Student: The target is a cyanovirin-N domain-containing protein from Mortierella sp. NVP85.

Target sequence: MSFQLSSTDIHLVDGHILTASCEGGGGWHHATLDLNDFLGNKDGVFDVHSANFSHTAESVSIIVSQDKVTLVASLRKWDGSLNPTQHLDLSKYIVNDSGALRSVVYASPTGSAAALLGRVLRVHDPPSA

Starting minibinder: QNSLGPPMIILFFDKGFLWLKLIFPKMSDKDRQEMKDFLDKRGYPFYFEGNTLIIRLRRKKKQ

Backbone model:
């Protein structure tokens, strides 16, 4: 699950668009993934079940290695103060799916199998407001 | 409780629908049937590929 091992030129655009050249189908594909679609800020800490983290972030960057790709930012807390130097390992949450960057998350297995599906669908397929 | 382990979850768009792919480390027959019953009761199209569950979602792609 280490998308950086099959990707090159990994960088951020506008502080929230993960961009890379990803291997797939015997070739290389230009791929983007907007981190604001699945990452947020919960009281100064990265939250992988949310959105729009960059709207309350400063000094956003990534650090790329063979072992991981780390998102780094200062995140604003509810009280208005800035929580500096927060880190998130993006390699845990992003895969190269045949040349496309896709977000992945893990769910807690607690409760019955039905309860797990209920929680997952409530997050990813919520009823209309 | 169940014996599924934590699934990896991938959201993807295909054939005009959003799909949810849940990749489980393991899946007992009991848990598989429970998930099938849950989705059937709620009218979700779905299928299994080994320990992977694929569900067609109702919501549209976010744009």
């Amino acid at each position: 699950m280490s998308f950086q091992l099959s990707s090159t030129d990994i960088h951020l655009v506008d502080g929230h668009i993960l961009t890379a050249s990803c291997e797939g189908g015997g070739g290389w594909h230009h791929a983007t993934l907007d981190l604001n679609d699945f990452l947020g800020n919960k009281d100064g800490v990265f939250d992988v079940h949310s959105a729009n983290f960059s709207h309350t972030a400063e000094s956003v960057s990534i650090i790329v290695s063979q072992d991981k790709v780390t998102l780094v930012a200062s995140l604003r807390k509810w009280d208005g103060s800035l929580n500096p130097t927060q880190h998130l390992d993006l390699s845990k949450y992003i895969v190269n799916d045949s040349g496309a960057l896709r977000s992945v998350v893990y769910a807690s297995p607690t409760g019955s199998a039905a309860a797990l599906l209920g929680r997952v669908l409530r997050v990813h397929d919520p009823p209309s407001a | 409780q169940n014996s599924l382990g934590p699934p990896m979850i991938i959201l993807f768009f295909d054939k005009g629908f959003l799909w949810l792919k849940l990749i489980f480390p393991k899946m007992s027959d009991k848990d598989r049937q429970e998930m099938k019953d849950f989705l059937d009761k709620r009218g979700y199209p779905f299928y299994f590929e080994g320990n992977t569950l694929i569900i067609r979602l109702r919501r549209k792609k976010k744009q």

Tutor: All the structures and effects on binding we discuss are computed predictions, not laboratory measurements.

Student: What does P7->V/F12->Y/K61->E do? Binder P7 pairs its backbone with target A107 and touches L116, F12 rests on target R102, and K61 has no lasting contact.

Tutor: It comes out ahead in the prediction and becomes the running best. V7 keeps the backbone hydrogen bond but leaves target L116, Y12 stays on target R102, and E61 finds no partner. Valine may suit a strand better than proline, though the mutations are not separated here.

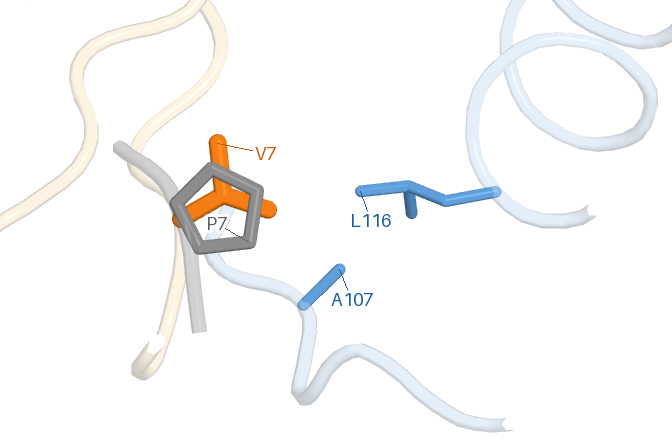
P7->V beside target A107 and L116, with the old side chain gray, the new one orange and target residues blue. In every panel, a dashed line is a polar contact in that particular model; some don't hold up in repeat predictions, and the text doesn't count them.

Student: And M35->V/L39->I, in the binder's helix? Both old residues touch target L117, and M35 also reaches target A113.

Tutor: That ranks worse. I39 still meets target L117, but V35 keeps only A113. Shorter reach could be the cause, as could the poorer fit of beta-branched residues in a helix.

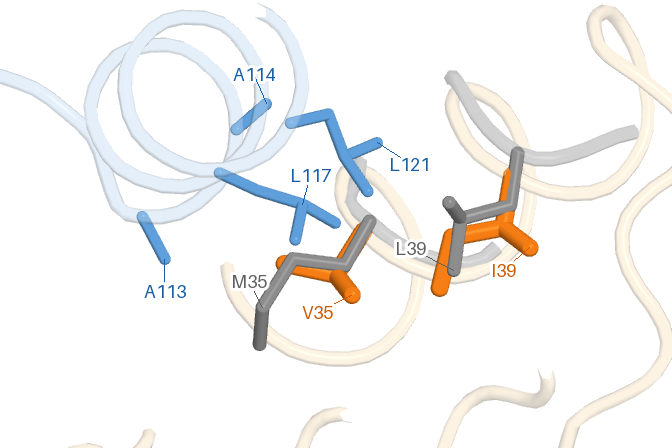
M35->V/L39->I with target A113, A114, L117 and L121.

Student: Binder I55 grazes target L117, while R59 hydrogen bonds to target H124 and D125. What about I55->R/R59->Q?

Tutor: It is a poorer predicted binder. R55 forms a salt bridge with target D125, but Q59 loses contact. The new charge pair apparently does not make up for what is removed.

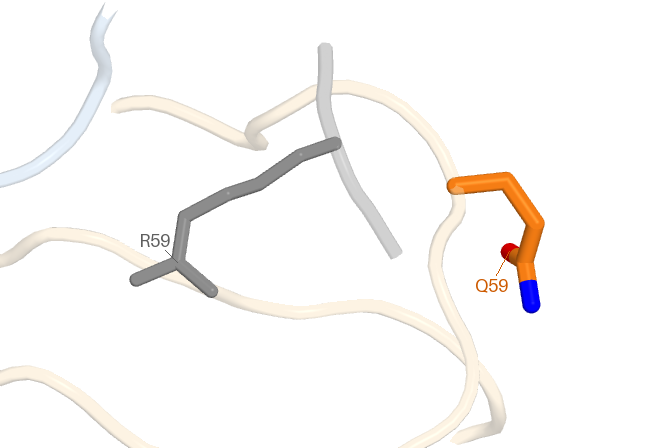
R59->Q, with the old binder laid onto the new pose and no target residue near enough to draw.

Student: How does Q1->M/M8->W fare? Binder Q1 brushes target G111 and S112, and M8 lies against target V104 and Y106.

Tutor: It is computed to be unfavorable. The binder's first residue stays peripheral, while W8 keeps both partners and adds target M1 and V95. These extra contacts do not explain the result.

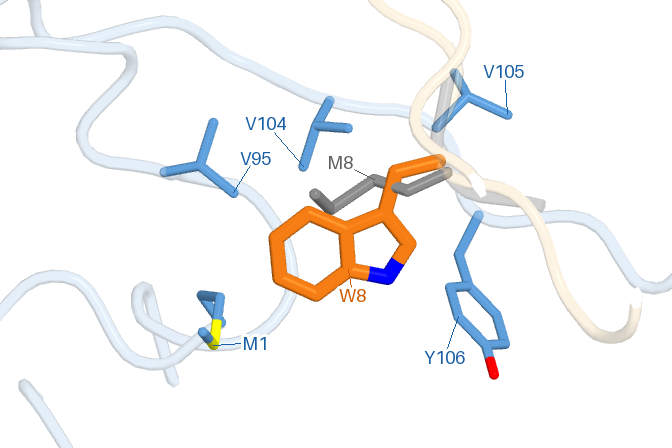
M8->W among target M1, V95, V104, V105 and Y106.

Student: Y12->F/R59->K alters the ring on target R102 and the arginine bonded to target H124 and D125. What happens?

Tutor: The design falls behind in the prediction. F12 still touches target R102, but K59 disengages, and binder R58 loses its backbone bond to target D125. A positive charge alone may not hold this loop, although the missing hydroxyl could also matter.

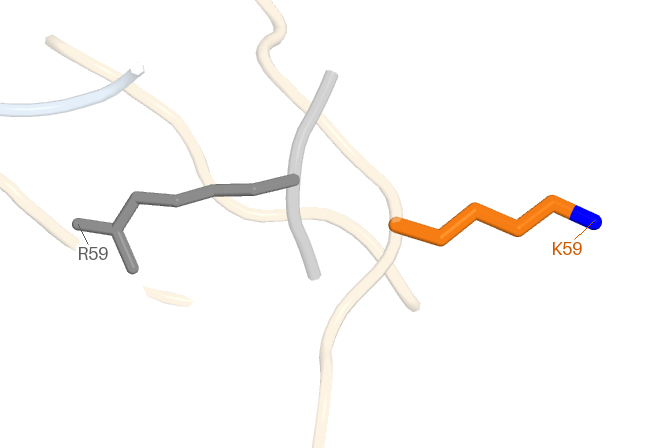
R59->K, with the old binder overlaid on the new pose and no target residue within drawing range.

Student: What about F38->R/R59->L? Binder F38 covers target A114, L117 and G118, and R59 has those same bonds to H124 and D125.

Tutor: It ranks about the same, so the running best stays. R38 keeps target A114 and G118 but loses L117, and L59 makes no steady contact. The contacts do not show why this is tolerated, but binder R59 seems not to be indispensable.

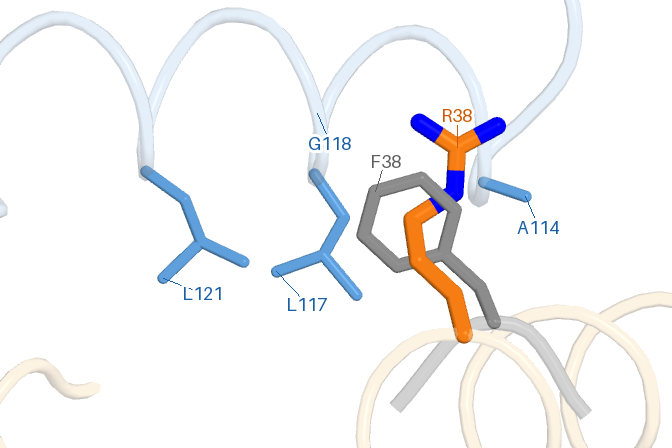
Binder F38->R facing target A114, L117, G118 and L121.

Student: Binder M8 sits on target V104 and Y106, and K21 forms a salt bridge with target D97 near the like-charged R102. How does M8->K/K21->Y do?

Tutor: It is predicted to destabilize the complex greatly. K8 keeps the same neighbors, while Y21 has no stable partner. Putting a charge on a hydrophobic patch is probably costly, though position 21 may contribute.

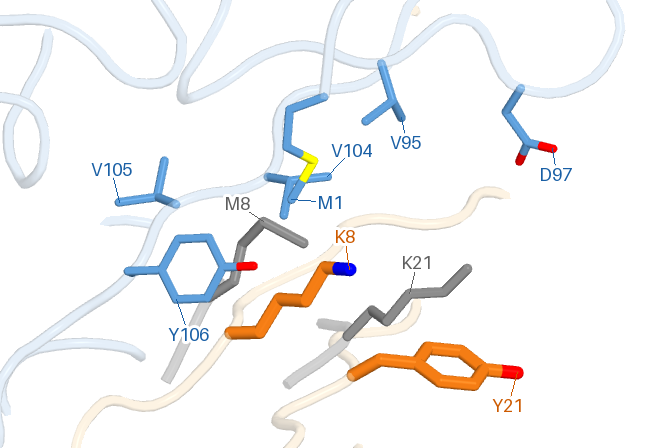
M8->K/K21->Y with target M1, V95, D97, V104, V105 and Y106.

Student: And N2->Y/F24->V? Binder N2 hydrogen bonds to target G111 and touches S112 and A113, while F24 meets target L116.

Tutor: The prediction is essentially unchanged, and neither mutation is kept. Y2 retains just the backbone pairing with target G111, and V24 loses contact. Binder L4 now reaches target L116, which may compensate.

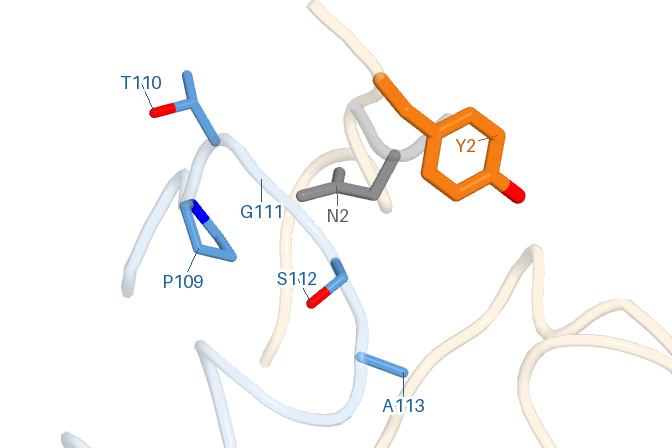
N2->Y alongside target P109 through A113.

Student: What of K21->R/L22->E/M35->I? Binder K21 pairs with target D97, L22 skims target L117 and V120, and M35 touches target A113 and L117.

Tutor: It ranks far worse. The binder cannot be placed reliably, so there are no new contacts to interpret. One possibility is that glutamate at binder position 22 disrupts a hydrophobic region needed for folding or docking.

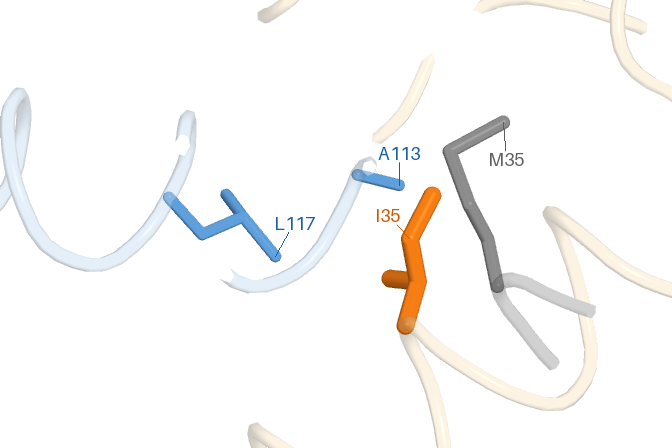
M35->I with target A113 and L117.

Student: Binder Q1 lies lightly against target G111 and S112, as P6 does against target A107 and P109, and R59 bonds to target H124 and D125. What does Q1->N/P6->D/R59->K give?

Tutor: A poorer predicted binder. D6 gains a hydrogen bond to target S108, but N1 is free and K59 only grazes target D125. Binder N2 and V7 also lose contacts, so the losses may outweigh the new bond.

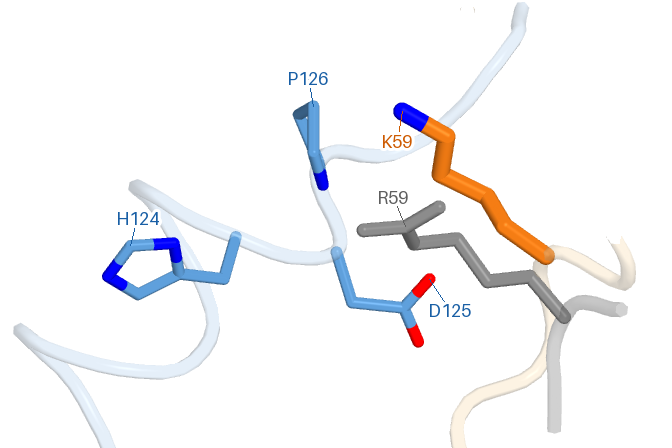
R59->K near target H124, D125 and P126.

Student: How about Y12->D/L39->Y, where the old residues rest on target R102 and L117, respectively?

Tutor: That is computed to be strongly unfavorable. D12 makes a salt bridge with target R102 and Y39 still touches L117, but the binder shifts. Perhaps tyrosine crowds the helix interface, or the charge pair cannot replace a ring lying along arginine.

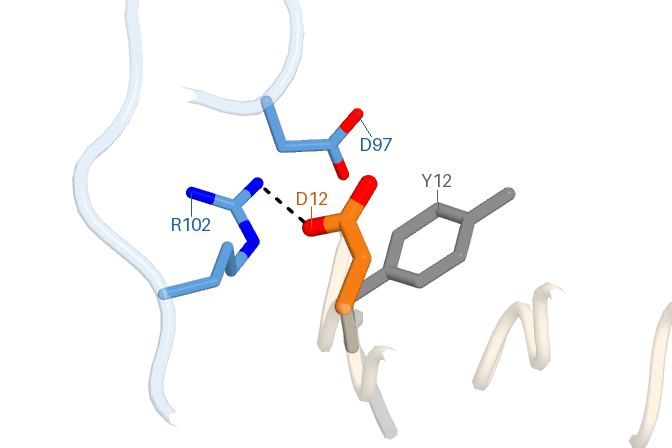
Y12->D with target D97 and R102.

Student: Binder L4 touches target A113, L22 lightly meets target L117 and V120, and M35 spans target A113 and L117. What happens with L4->V/L22->F/M35->F?

Tutor: It comes out behind in the prediction. V4 moves to target P109, F22 presses against target L116, L117 and V120, and F35 keeps methionine's partners. Two added rings may overfill the space, though the contacts alone do not settle it.

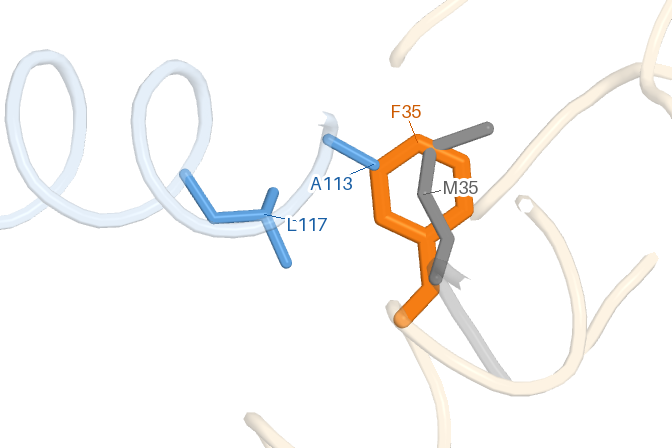
M35->F against target A113 and L117.

Student: What if V7->P/Y12->F restores two starting residues? Binder V7 pairs with target A107, and Y12 lies on target R102.

Tutor: The design ranks worse. Both contacts persist, and P7 even regains target L116. Since binder E61 remains, the comparison suggests that V7, Y12 or both are useful in their own right.

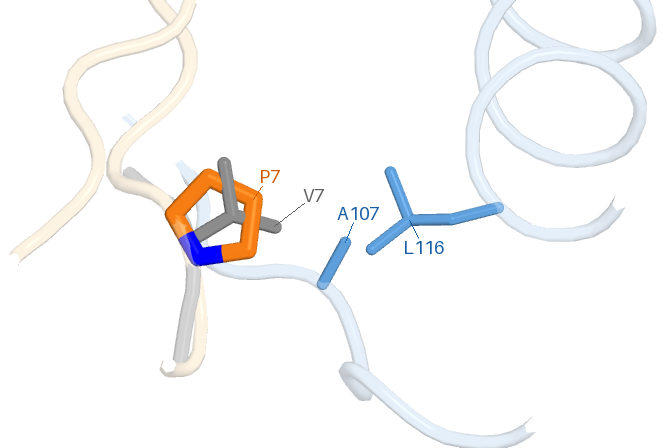
V7->P beside target A107 and L116.

Student: And M8->L/K21->Q? Binder M8 covers target V104 and Y106, while K21 sits by target D97 and R102.

Tutor: This is a better predicted binder and becomes the running best. L8 keeps both hydrophobic partners. Q21 gives up the salt bridge to target D97 and only brushes R102. Leucine may fit the patch better, or neutral glutamine may relieve repulsion from the arginine.

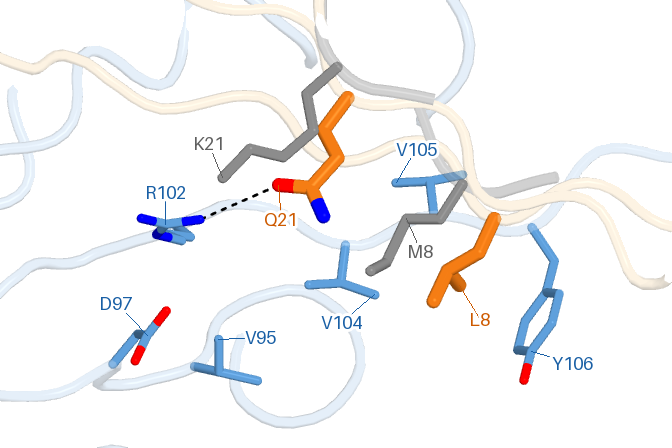
M8->L/K21->Q with target V95, D97, R102, V104, V105 and Y106.

Student: Binder V7 now pairs with target A107 and touches P109, and E34 rests on target A113 and A114. What does V7->I/E34->Q do?

Tutor: It is predicted to stabilize the complex, and both mutations carry forward. I7 keeps the backbone bond and contacts target A107, P109 and L116. Q34 hydrogen bonds to the backbone of target A113 and A114. Fuller packing, the amide's bonds or both could be responsible.

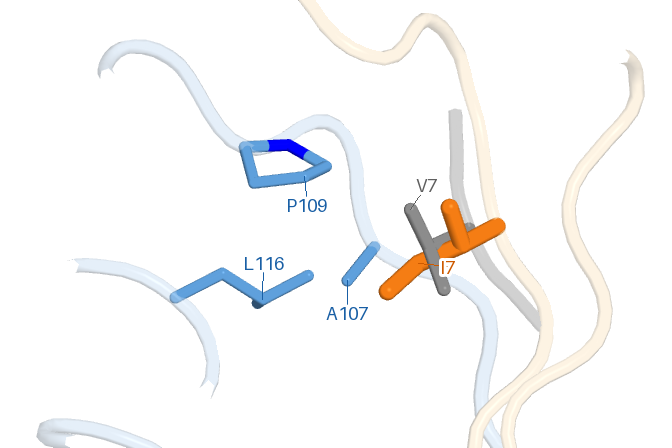
V7->I among target A107, P109 and L116.

Student: What about I10->L/L11->V/L22->Y? Binder I10 touches target R102 and V104. L11 pairs with target S103 and meets target F38 and H124, while L22 skims target L117 and V120.

Tutor: It falls far behind in the prediction, with no dependable binding arrangement. Binder position 22 may dislike bulk or polarity, which would fit the glutamate and phenylalanine designs, but none of these changes it alone.

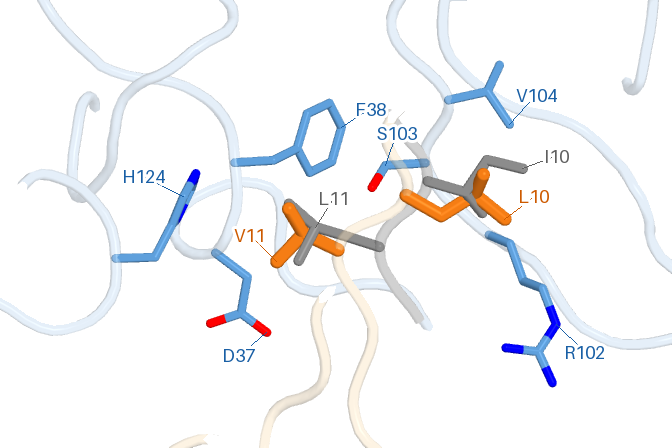
I10->L/L11->V with target D37, F38, R102, S103, V104 and H124.

Student: Binder L8 lies on target V104 and Y106, D31 touches target A113, and I55 grazes target L117. How does L8->A/D31->Q/I55->V fare?

Tutor: It is a much poorer predicted binder. A8 scarcely reaches target V104, Q31 only brushes target A113, and V55 has no lasting contact. Leaving the hydrophobic patch uncovered is a plausible part of the cost.

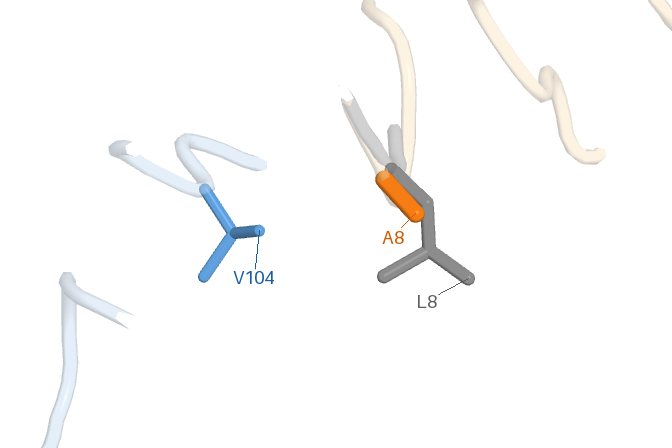
L8->A near target V104, with the old binder laid onto the new pose.

Student: And I7->V/L11->M? Binder I7 contacts target A107, P109 and L116, and L11 contacts target F38, S103 and H124.

Tutor: The pair is computed to be unfavorable. Their backbone bonds survive, but the V7 side chain keeps only target P109, and M11 trades target F38 for D37. That points to poorer hydrophobic packing at one or both positions.

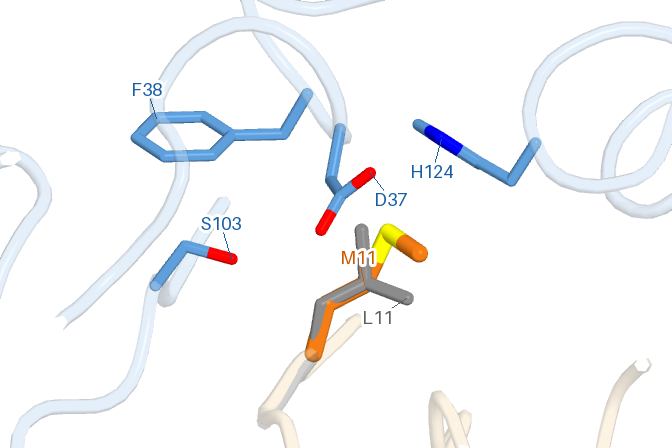
L11->M with target D37, F38, S103 and H124.

Student: What does N2->H/L8->K do? Binder N2 now just brushes target T110, G111 and S112, and L8 covers target V104 and Y106.

Tutor: It ranks far worse. H2 stays peripheral, K8 occupies the same patch, and binder L11 and Q34 each lose a hydrogen bond. Both designs with lysine at position 8 drop sharply despite different accompanying mutations, which suggests that the charge is the problem.

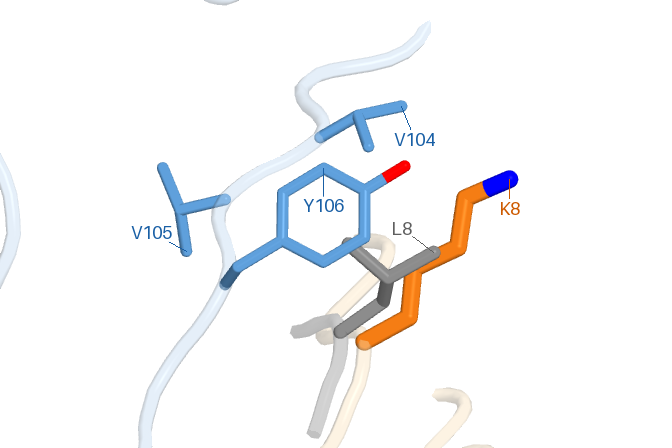
L8->K against target V104, V105 and Y106.

Student: Which design is best overall?

Tutor: The one carrying P7->I/M8->L/F12->Y/K21->Q/E34->Q/K61->E. It ranks far better than the start, and its interface is predicted with confidence.

Final sequence: QNSLGPILIILYFDKGFLWLQLIFPKMSDKDRQQMKDFLDKRGYPFYFEGNTLIIRLRRKEKQ

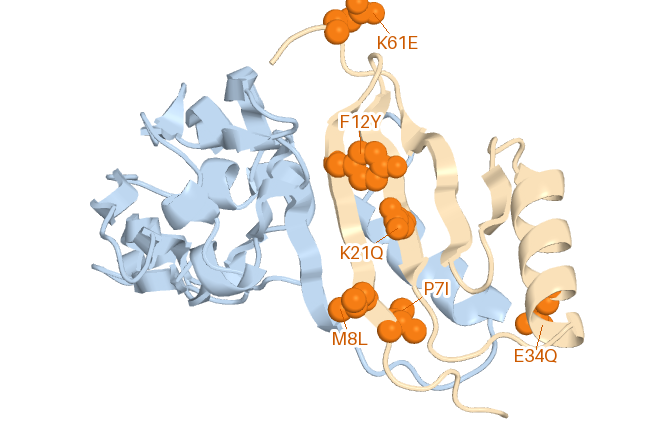
The final complex, with the target pale blue, the binder pale orange and side chains that differ from the start as orange spheres.

Student: So what does this target want from a binder?

Tutor: The predictions favor a strand whose positions 7, 9 and 11 pair with the backbone of target A107, V105 and S103. Along it, they favor isoleucine at 7 reaching target P109 and L116, a medium-sized hydrophobic residue at 8 over target V104 and Y106, leucine at 11 against target F38 and H124, and an aromatic ring at 12 on target R102.

In the best-ranked model, binder M35, F38 and L39 gather around target L117, Y44 and R58 engage target D125, and K60 forms salt bridges with target D34 and D37. Neutral glutamine appears suitable at binder position 21, near target R102, and at 34, by the backbone of target A113 and A114, though each arrives with another mutation.

The predictions argue against lysine or a very small residue at binder position 8, and more tentatively against proline at 7 and extra bulk or polarity at 22 and 39. They tend to favor well-fitted hydrophobic side chains on a paired strand over simply adding rings or salt bridges.